# Shaping a minibinder for a Pseudoxanthomonas antibiotic biosynthesis monooxygenase

The target is an antibiotic biosynthesis monooxygenase from Pseudoxanthomonas.

Target sequence: MNSSYGYGLATKARALPGKHELLVEALEEVTRLVFNVPGCLSYVVSTVPAEPDAVFITEFWDHPDSQRSAFAMAGIYEVALRFHALSTDIEQHELRPLAS

Starting binder: MLEELKKILEKIKGMDKDEAFEARKKAVDILKNFIEENYGKNKEEKAKMGEVLIEIKEVYKERFGISPSEEALRRQ

This is the structural model for those sequences.
């Protein structure tokens, strides 16, 4: 009852050689598309200073079903597919926000 | 299949909006099936296919003023 985030997901990935700019563009597009999706609480894409080709995505949703539904939408799915095509070494971790 | 995606890219340049929307859905399906079939393998080919899909998106957006992803969300 003291958390506004029901479901978190942290994703780290690396751009394939020469694809960093294209990967970032795909992630910026996903960010714009999910901004107004019901249940999306935050969606933040970051670079990793120590790893130039890495990207780190932190997302929080009110429920895992909301995230699943959003990424099943044809428009969002297509961009996520392009992210997948341009990247490697994808690691994902489910997050559970701690109470404050 | 990369060659099939390249054929779609060339055809979409002459299609009307509804034809182009459907053709790019085929391109999305081709890449989806390739990734599923080749999990963790064929990274170079996967990336080339992703780039063709980006070119398809850019041609669509240039011709119709909206990205196919945005168009798909509007139609839902």
């Amino acid at each position: 009852m003291n958390s506004s985030y029901g479901y978190g997901l942290a994703t780290k990935a690396r751009a394939l050689p020469g694809k960093h700019e294209l990967l970032v563009e795909a992630l910026e597009e996903v960010t714009r598309l999910v901004f107004n999706v019901p249940g999306c609480l935050s969606y933040v894409v970051s670079t990793v200073p120590a790893e130039p080709d890495a990207v780190f995505i932190t997302e929080f949703w009110d429920h895992p079903d909301s995230q699943r539904s959003a990424f099943a939408m044809a428009g969002i799915y297509e961009v996520a597919l392009r992210f997948h095509a341009l990247s490697t070494d994808i690691e994902q971790h489910e997050l559970r926000p701690l109470a404050s | 299949m990369l060659e099939e995606l390249k054929k779609i890219l060339e055809k979409i340049k002459g299609m009307d909006k509804d034809e182009a929307f459907e053709a790019r859905k085929k391109a999305v399906d081709i890449l989806k099936n390739f990734i599923e079939e080749n999990y963790g393998k064929n990274k170079e080919e996967k990336a080339k296919m992703g780039e063709v899909l980006i070119e398809i998106k850019e041609v669509y957006k240039e011709r119709f003023g909206i990205s196919p992803s945005e168009e798909a969300l509007r139609r839902q």

All structures and binding outcomes here are predictions from computer models, with none measured.

## K43L/E51F

Should K43L/E51F count as a gain-of-binding variant? No, it is predicted to lose binding heavily. In the starting design, our current lead, binder Lys43 hydrogen-bonds to target Thr88, and binder Glu51 forms a salt bridge with target Lys19. Neither greasy replacement can make such bonds, which may be why no reliable complex emerges.

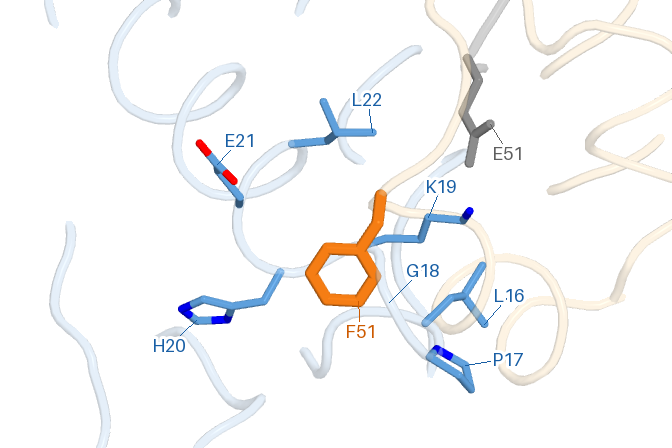
E51F overlaid on the earlier pose near target Lys19 and Leu22, with the old side chain gray, the new one orange and target residues blue. These views use one predicted model apiece and draw its polar contacts as dashes; a bond that most other predictions lack is treated as absent in the text.

## I35V/E51K

If the binder carried I35V/E51K, would it bind more strongly? No, predicted binding weakens sharply, and its placement becomes uncertain. Valine shortens a helix 2 side chain that lies against target Leu81, His84 and Ala85, while lysine would face target Lys19 with a like charge.

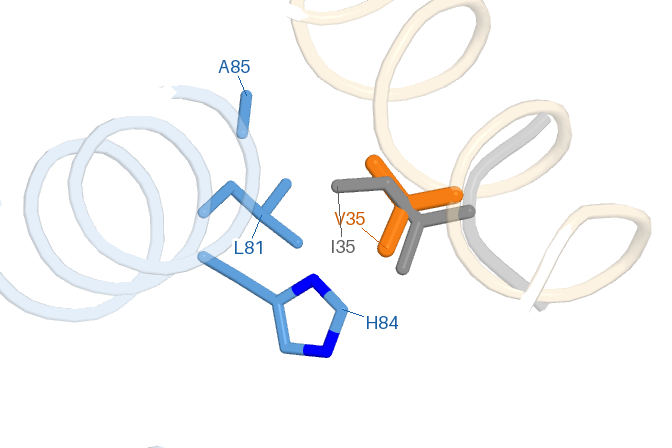
I35V beside target Leu81, His84 and Ala85.

## L31I/L53F

Does L31I/L53F retain less affinity than the current lead? Yes, far less in the model, which cannot dock it convincingly. Binder Leu31 rests on target Leu81 and Ala85, and binder Leu53 on target Arg82. Both swaps stay hydrophobic, so the trouble may be shape.

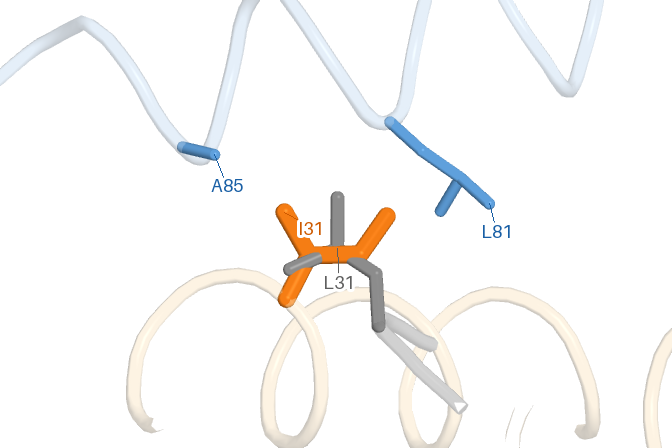
L31I beside target Leu81 and Ala85.

## K32E/K57R/L73V

What is the net effect of K32E/K57R/L73V? A large predicted loss, with no dependable pose. Binder Lys32 lies along target Tyr77 and Leu81, and glutamate offers less hydrocarbon. Arginine at binder position 57 keeps a positive charge near target Arg82. Valine shrinks binder Leu73, which meets target Leu33, Met73, Gly75 and Ile76. Any of these could contribute.

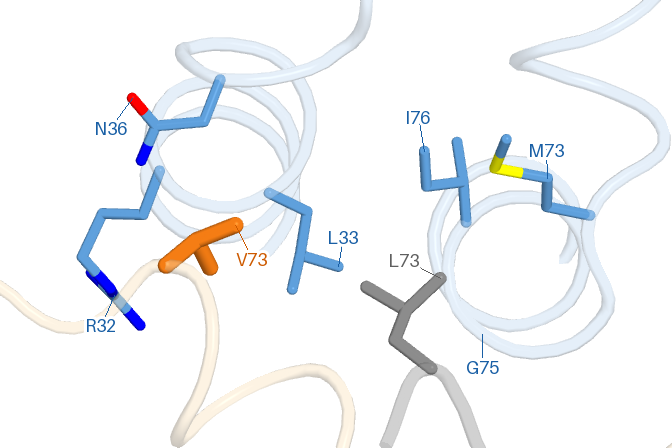
L73V overlaid on the earlier pose near target Leu33, Met73, Gly75 and Ile76.

## S69T/Q76N

Is S69T/Q76N a gain-of-binding variant? No, modelled binding falls steeply and the arrangement is unresolved. Binder Ser69, on helix 4, hydrogen-bonds to the backbone of target Gly75, where threonine's extra methyl might crowd it. Binder Gln76 only grazes target Met73 and Ala74.

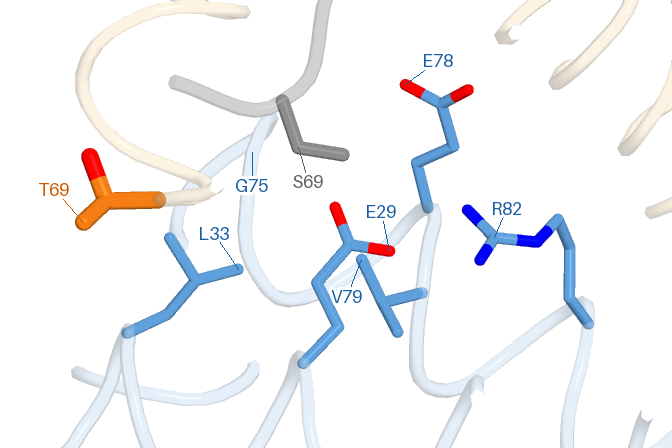
S69T overlaid on the earlier pose near target Leu33, Gly75 and Glu78.

## I35R/S69T/E70N

Would I35R/S69T/E70N strengthen binding? No, it is expected to be much weaker, and no trustworthy pose appears. Threonine recurs at binder position 69, while Arg35 brings charge to the largely nonpolar patch around target Leu81. Binder Glu70 has only a glancing contact with target Leu33 to lose.

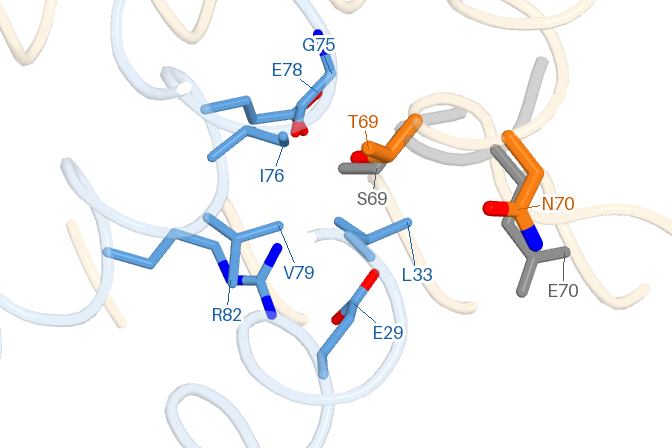
S69T and E70N overlaid on the earlier pose near target Glu29, Leu33 and Gly75.

## K46L/L53P

Does K46L/L53P keep less affinity than the current lead? Yes, much less by prediction, without a settled complex. Leucine cannot replace the hydrogen bonds from binder Lys46 to the backbone of target His84 and Ser87. Proline, lacking a backbone NH, may also distort helix 3 where it meets target Arg82.

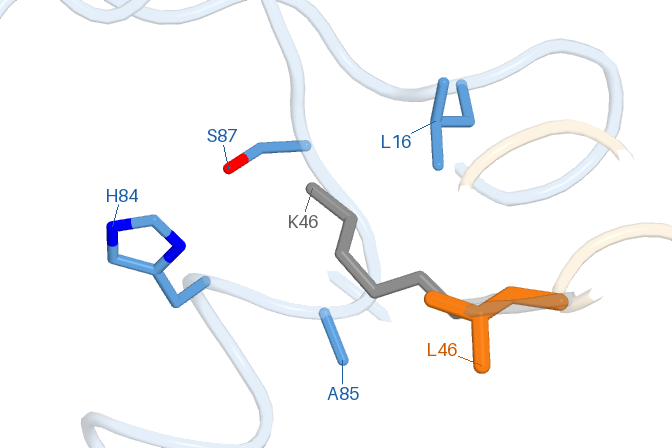
K46L overlaid on the earlier pose near target His84, Ala85 and Ser87.

## I35F/L73I

Where does I35F/L73I leave binding on balance? At a large predicted loss. Binder Phe35 keeps isoleucine's partners, but binder Leu31 loses target Leu81 and Ala85, perhaps displaced by the ring. Binder Ile73 gives up target Gly75, and binder Lys46 its bond to target His84. A new salt bridge from binder Lys57 to target Glu29 does not make up the difference.

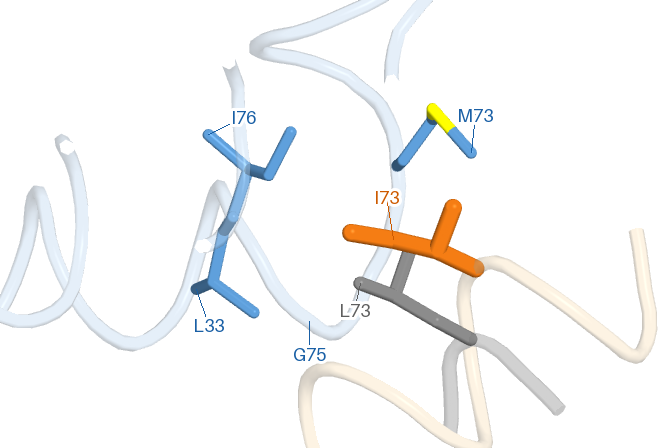
L73I beside target Leu33, Met73, Gly75 and Ile76.

## E70I/A72L

Should we call E70I/A72L a gain? No, computed binding drops a long way, and the binder cannot be placed with confidence. Its Ala72 sits against target Ala74, possibly leaving no room for leucine. Isoleucine at binder position 70 adds a greasy group near target Leu33, but any benefit is invisible here.

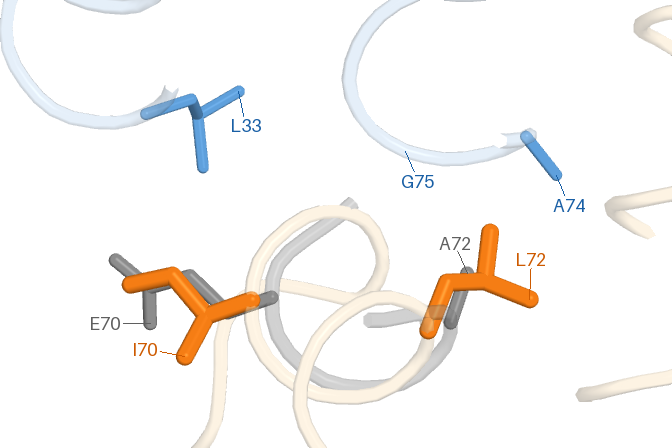
A72L and E70I beside target Leu33, Ala74 and Gly75.

## K32R/E70M

With K32R/E70M, would the binder hold more tightly? No, it is predicted to hold far more weakly, in no well-defined orientation. Arginine preserves binder Lys32's charge beside target Tyr77 and Leu81, and binder Glu70 is peripheral. The contacts offer no clear explanation.

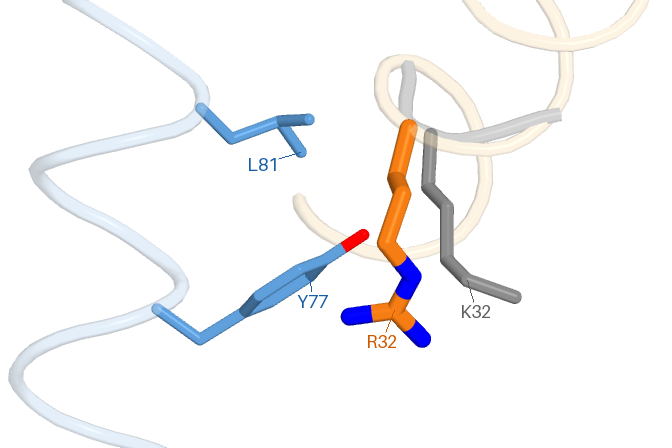
K32R overlaid on the earlier pose near target Tyr77 and Leu81.

## K43N/K57L

Is K43N/K57L left with less affinity than the current lead? Yes, the model gives it less. Binder Leu57 replaces a like-charge encounter with nonpolar contact against target Arg82, and binder Ala47 gains target Lys19. However, binder Asn43 keeps only target Leu16, apparently too short to reach target Thr88. That missing hydrogen bond may outweigh the gains.

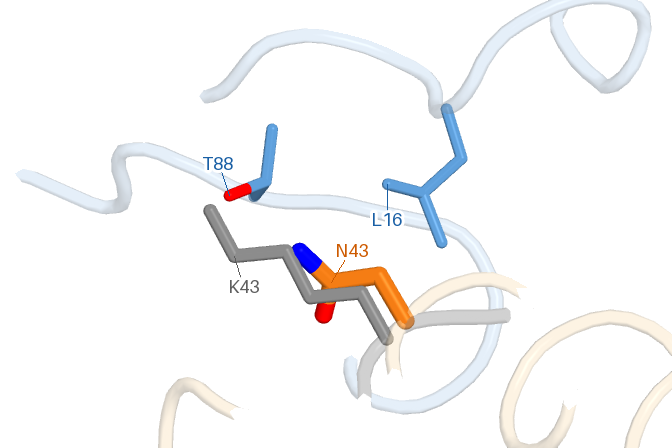
K43N beside target Leu16 and Thr88.

## I35F/S69D

What does I35F/S69D do to binding overall? It brings a large predicted loss and an unreliable pose. The bulky ring returns beside target Leu81. Aspartate replaces the serine hydroxyl that bonds to target Gly75, and puts negative charge near target Glu29 and Glu78, plausibly a poor match.

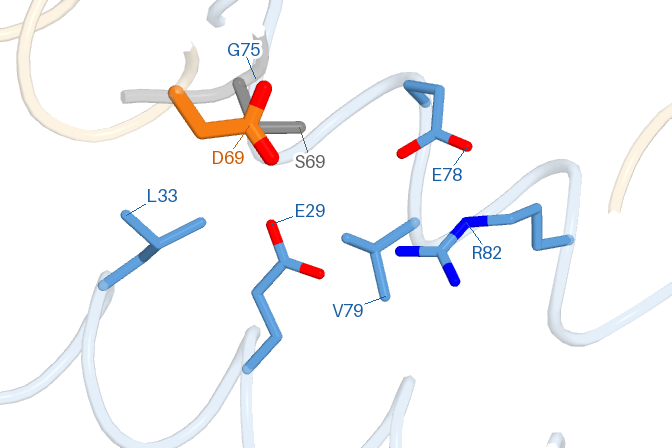
S69D beside target Glu29, Gly75 and Glu78.

## L53F/I54L

Does L53F/I54L qualify as a gain-of-binding variant? No, expected binding is far poorer, with no credible docking. Phenylalanine again enlarges the binder's contact with target Arg82, while leucine reshapes its contact with target Leu22. Both Phe53 variants fare badly, suggesting limited space, though neither isolates that swap.

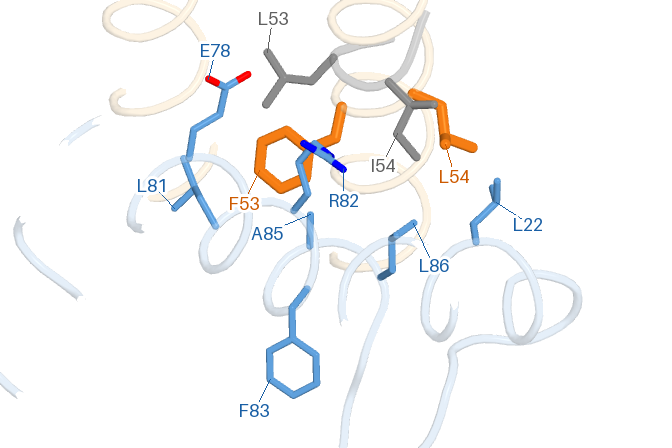
L53F and I54L overlaid on the earlier pose near target Leu22 and Arg82.

## E51A/L73I

If the binder had E51A/L73I, would its grip tighten? No, the predicted grip loosens greatly. Binder Ala51 forfeits the salt bridge to target Lys19 and only brushes target Leu22. Binder Ile73 keeps target Leu33 and Met73 but loses Gly75 and Ile76. Both ends of the interface thin out.

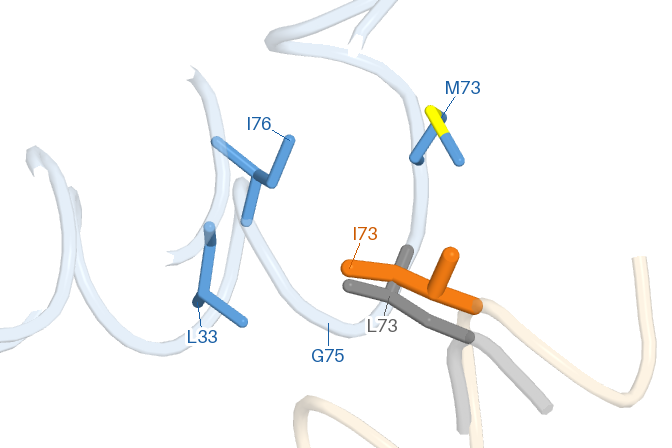
L73I beside target Leu33, Met73, Gly75 and Ile76.

## K43E/G50A

Does K43E/G50A retain less affinity than the current lead? No, it is predicted to hold more, and becomes the current lead. Binder Glu43 preserves both the target Leu16 contact and the Thr88 hydrogen bond, so reach and polarity seem to matter more than positive charge. Binder Gly50 merely skims target Ala85, whereas alanine reaches target Leu86 and may also steady helix 3.

Elsewhere, binder Lys57 pairs with target Glu29, and binder Ser69 meets target Leu33. The improvement comes despite binder Lys46 losing its bonds to the target backbone and binder Ile35 leaving target Ala85.

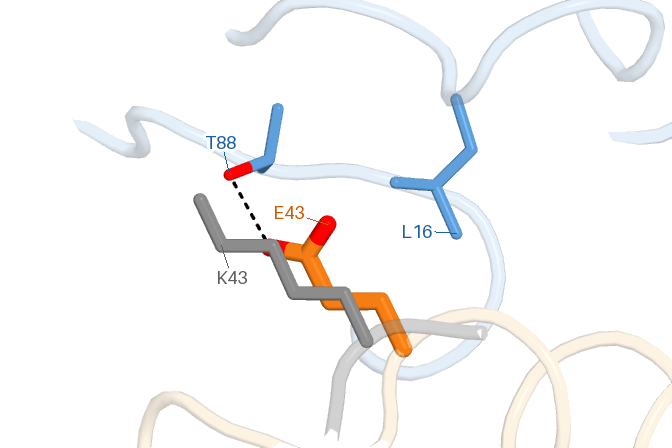
K43E beside target Leu16 and Thr88.

## K46R/A72Q/L73F

What is the net result of adding K46R/A72Q/L73F to the current lead? A large loss in modelled binding. Binder Arg46 restores the backbone bonds to target His84 and Ser87. Binder Gln72 adds target Gly75, and binder Phe73 trades Gly75 for target Val37. Yet binder Ser69 loses its Gly75 hydrogen bond and Leu33 contact. The larger side chains may lever helix 4 out of position.

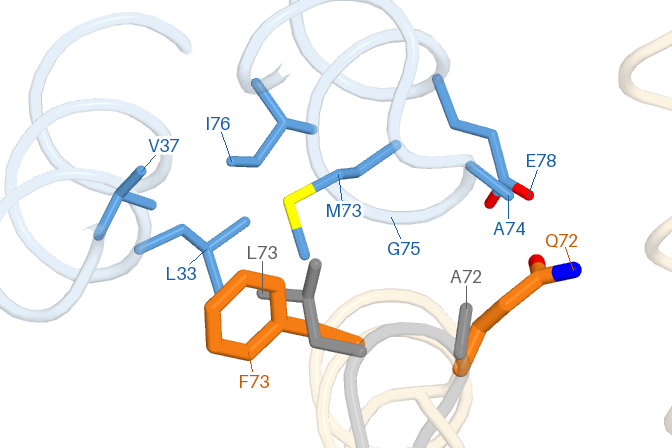
L73F and A72Q beside target Leu33, Val37, Met73, Ala74 and Gly75.

## R24F/E70D/L73M

Should R24F/E70D/L73M be considered a gain-of-binding variant? Yes, it gains predicted binding and takes over as the current lead. Binder Phe24 surrenders a salt bridge but still lies against target Glu78, which binder Lys57 now touches too. Binder Asp70 forms a salt bridge with target Arg32, where glutamate only grazed Leu33.

The binder's flexible Met73 keeps target Met73 and Ile76 while releasing Leu33 and Gly75, so those last contacts look dispensable. Binder Leu31 also leaves target Ala85, and binder Ile54 leaves target Leu22. The new charge pair is a plausible benefit, but this step cannot separate the swaps.

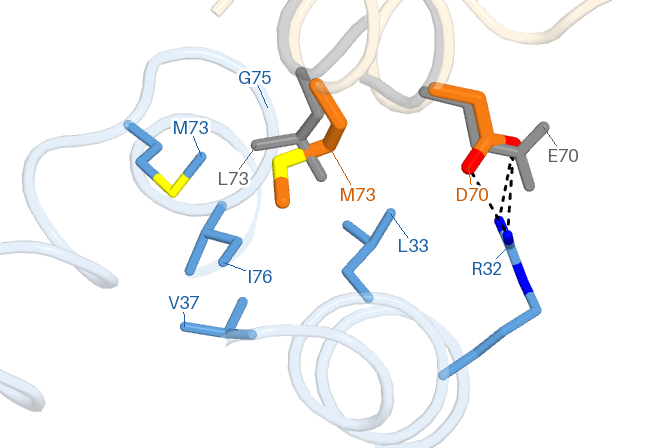
L73M and E70D beside target Arg32, Leu33, Met73 and Ile76.

## V28Y/I54A

Would carrying V28Y/I54A make binding stronger? No, the prediction is weaker binding. Binder Tyr28 keeps target Tyr77 and Glu78 and adds Leu81, but binder Leu31 loses that same leucine, as though crowded out. Binder Ala54 hardly reaches target Arg82, where isoleucine rested, and binder Ala72 parts from target Ala74.

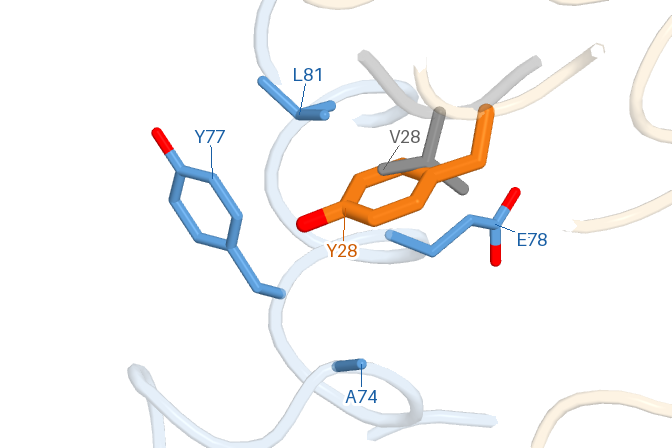
V28Y beside target Tyr77, Glu78 and Leu81.

## F24W/I35L

Does F24W/I35L keep less affinity than the current lead? No, its computed affinity is higher, and both swaps are kept. Binder Trp24 extends from target Glu78 to Ala74. Binder Leu35 holds target Leu81 and recovers Ala85. Better coverage of this target helix probably outweighs the hydrogen bond lost between binder Ser69 and target Glu29.

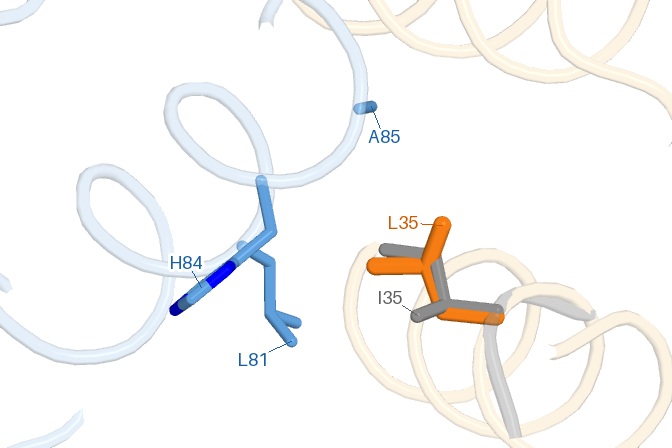
I35L beside target Leu81, His84 and Ala85.

## The resulting design

The best design overall carries R24W/I35L/K43E/G50A/E70D/L73M. It is predicted to bind far better than the start, with a confidently modelled interface.

Final binder: MLEELKKILEKIKGMDKDEAFEAWKKAVDILKNFLEENYGKNEEEKAKMAEVLIEIKEVYKERFGISPSDEAMRRQ

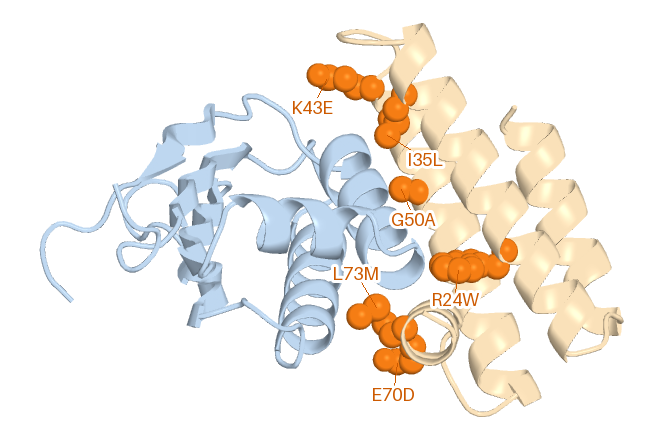
The final complex, with the target pale blue, the binder pale orange and the side chains that differ from the start as orange spheres.

## What does this target want from a binder?

The predictions favor close, mostly nonpolar coverage of the target helix from Ala74 to Leu86. On the binder, that means a large aromatic at 24, valine at 28, leucines at 31, 35 and 53, lysine at 32, isoleucine at 54, and alanines at 50 and 72. Flexible methionine at 73 suits target Met73 and Ile76.

Around this core they favor matched polar partners: binder Glu43 with target Thr88, binder Glu51 with target Lys19, binder Lys57 with target Glu29 and Glu78, binder Ser69 with the target Gly75 backbone, and binder Asp70 with target Arg32.

They disfavor rings at binder positions 28, 35, 53 and 73, beta-branching at 31, 69 and 73, extra bulk at 72, proline in helix 3, and losing the acid at 51. Because every swap is tested alongside others, these preferences remain inferences.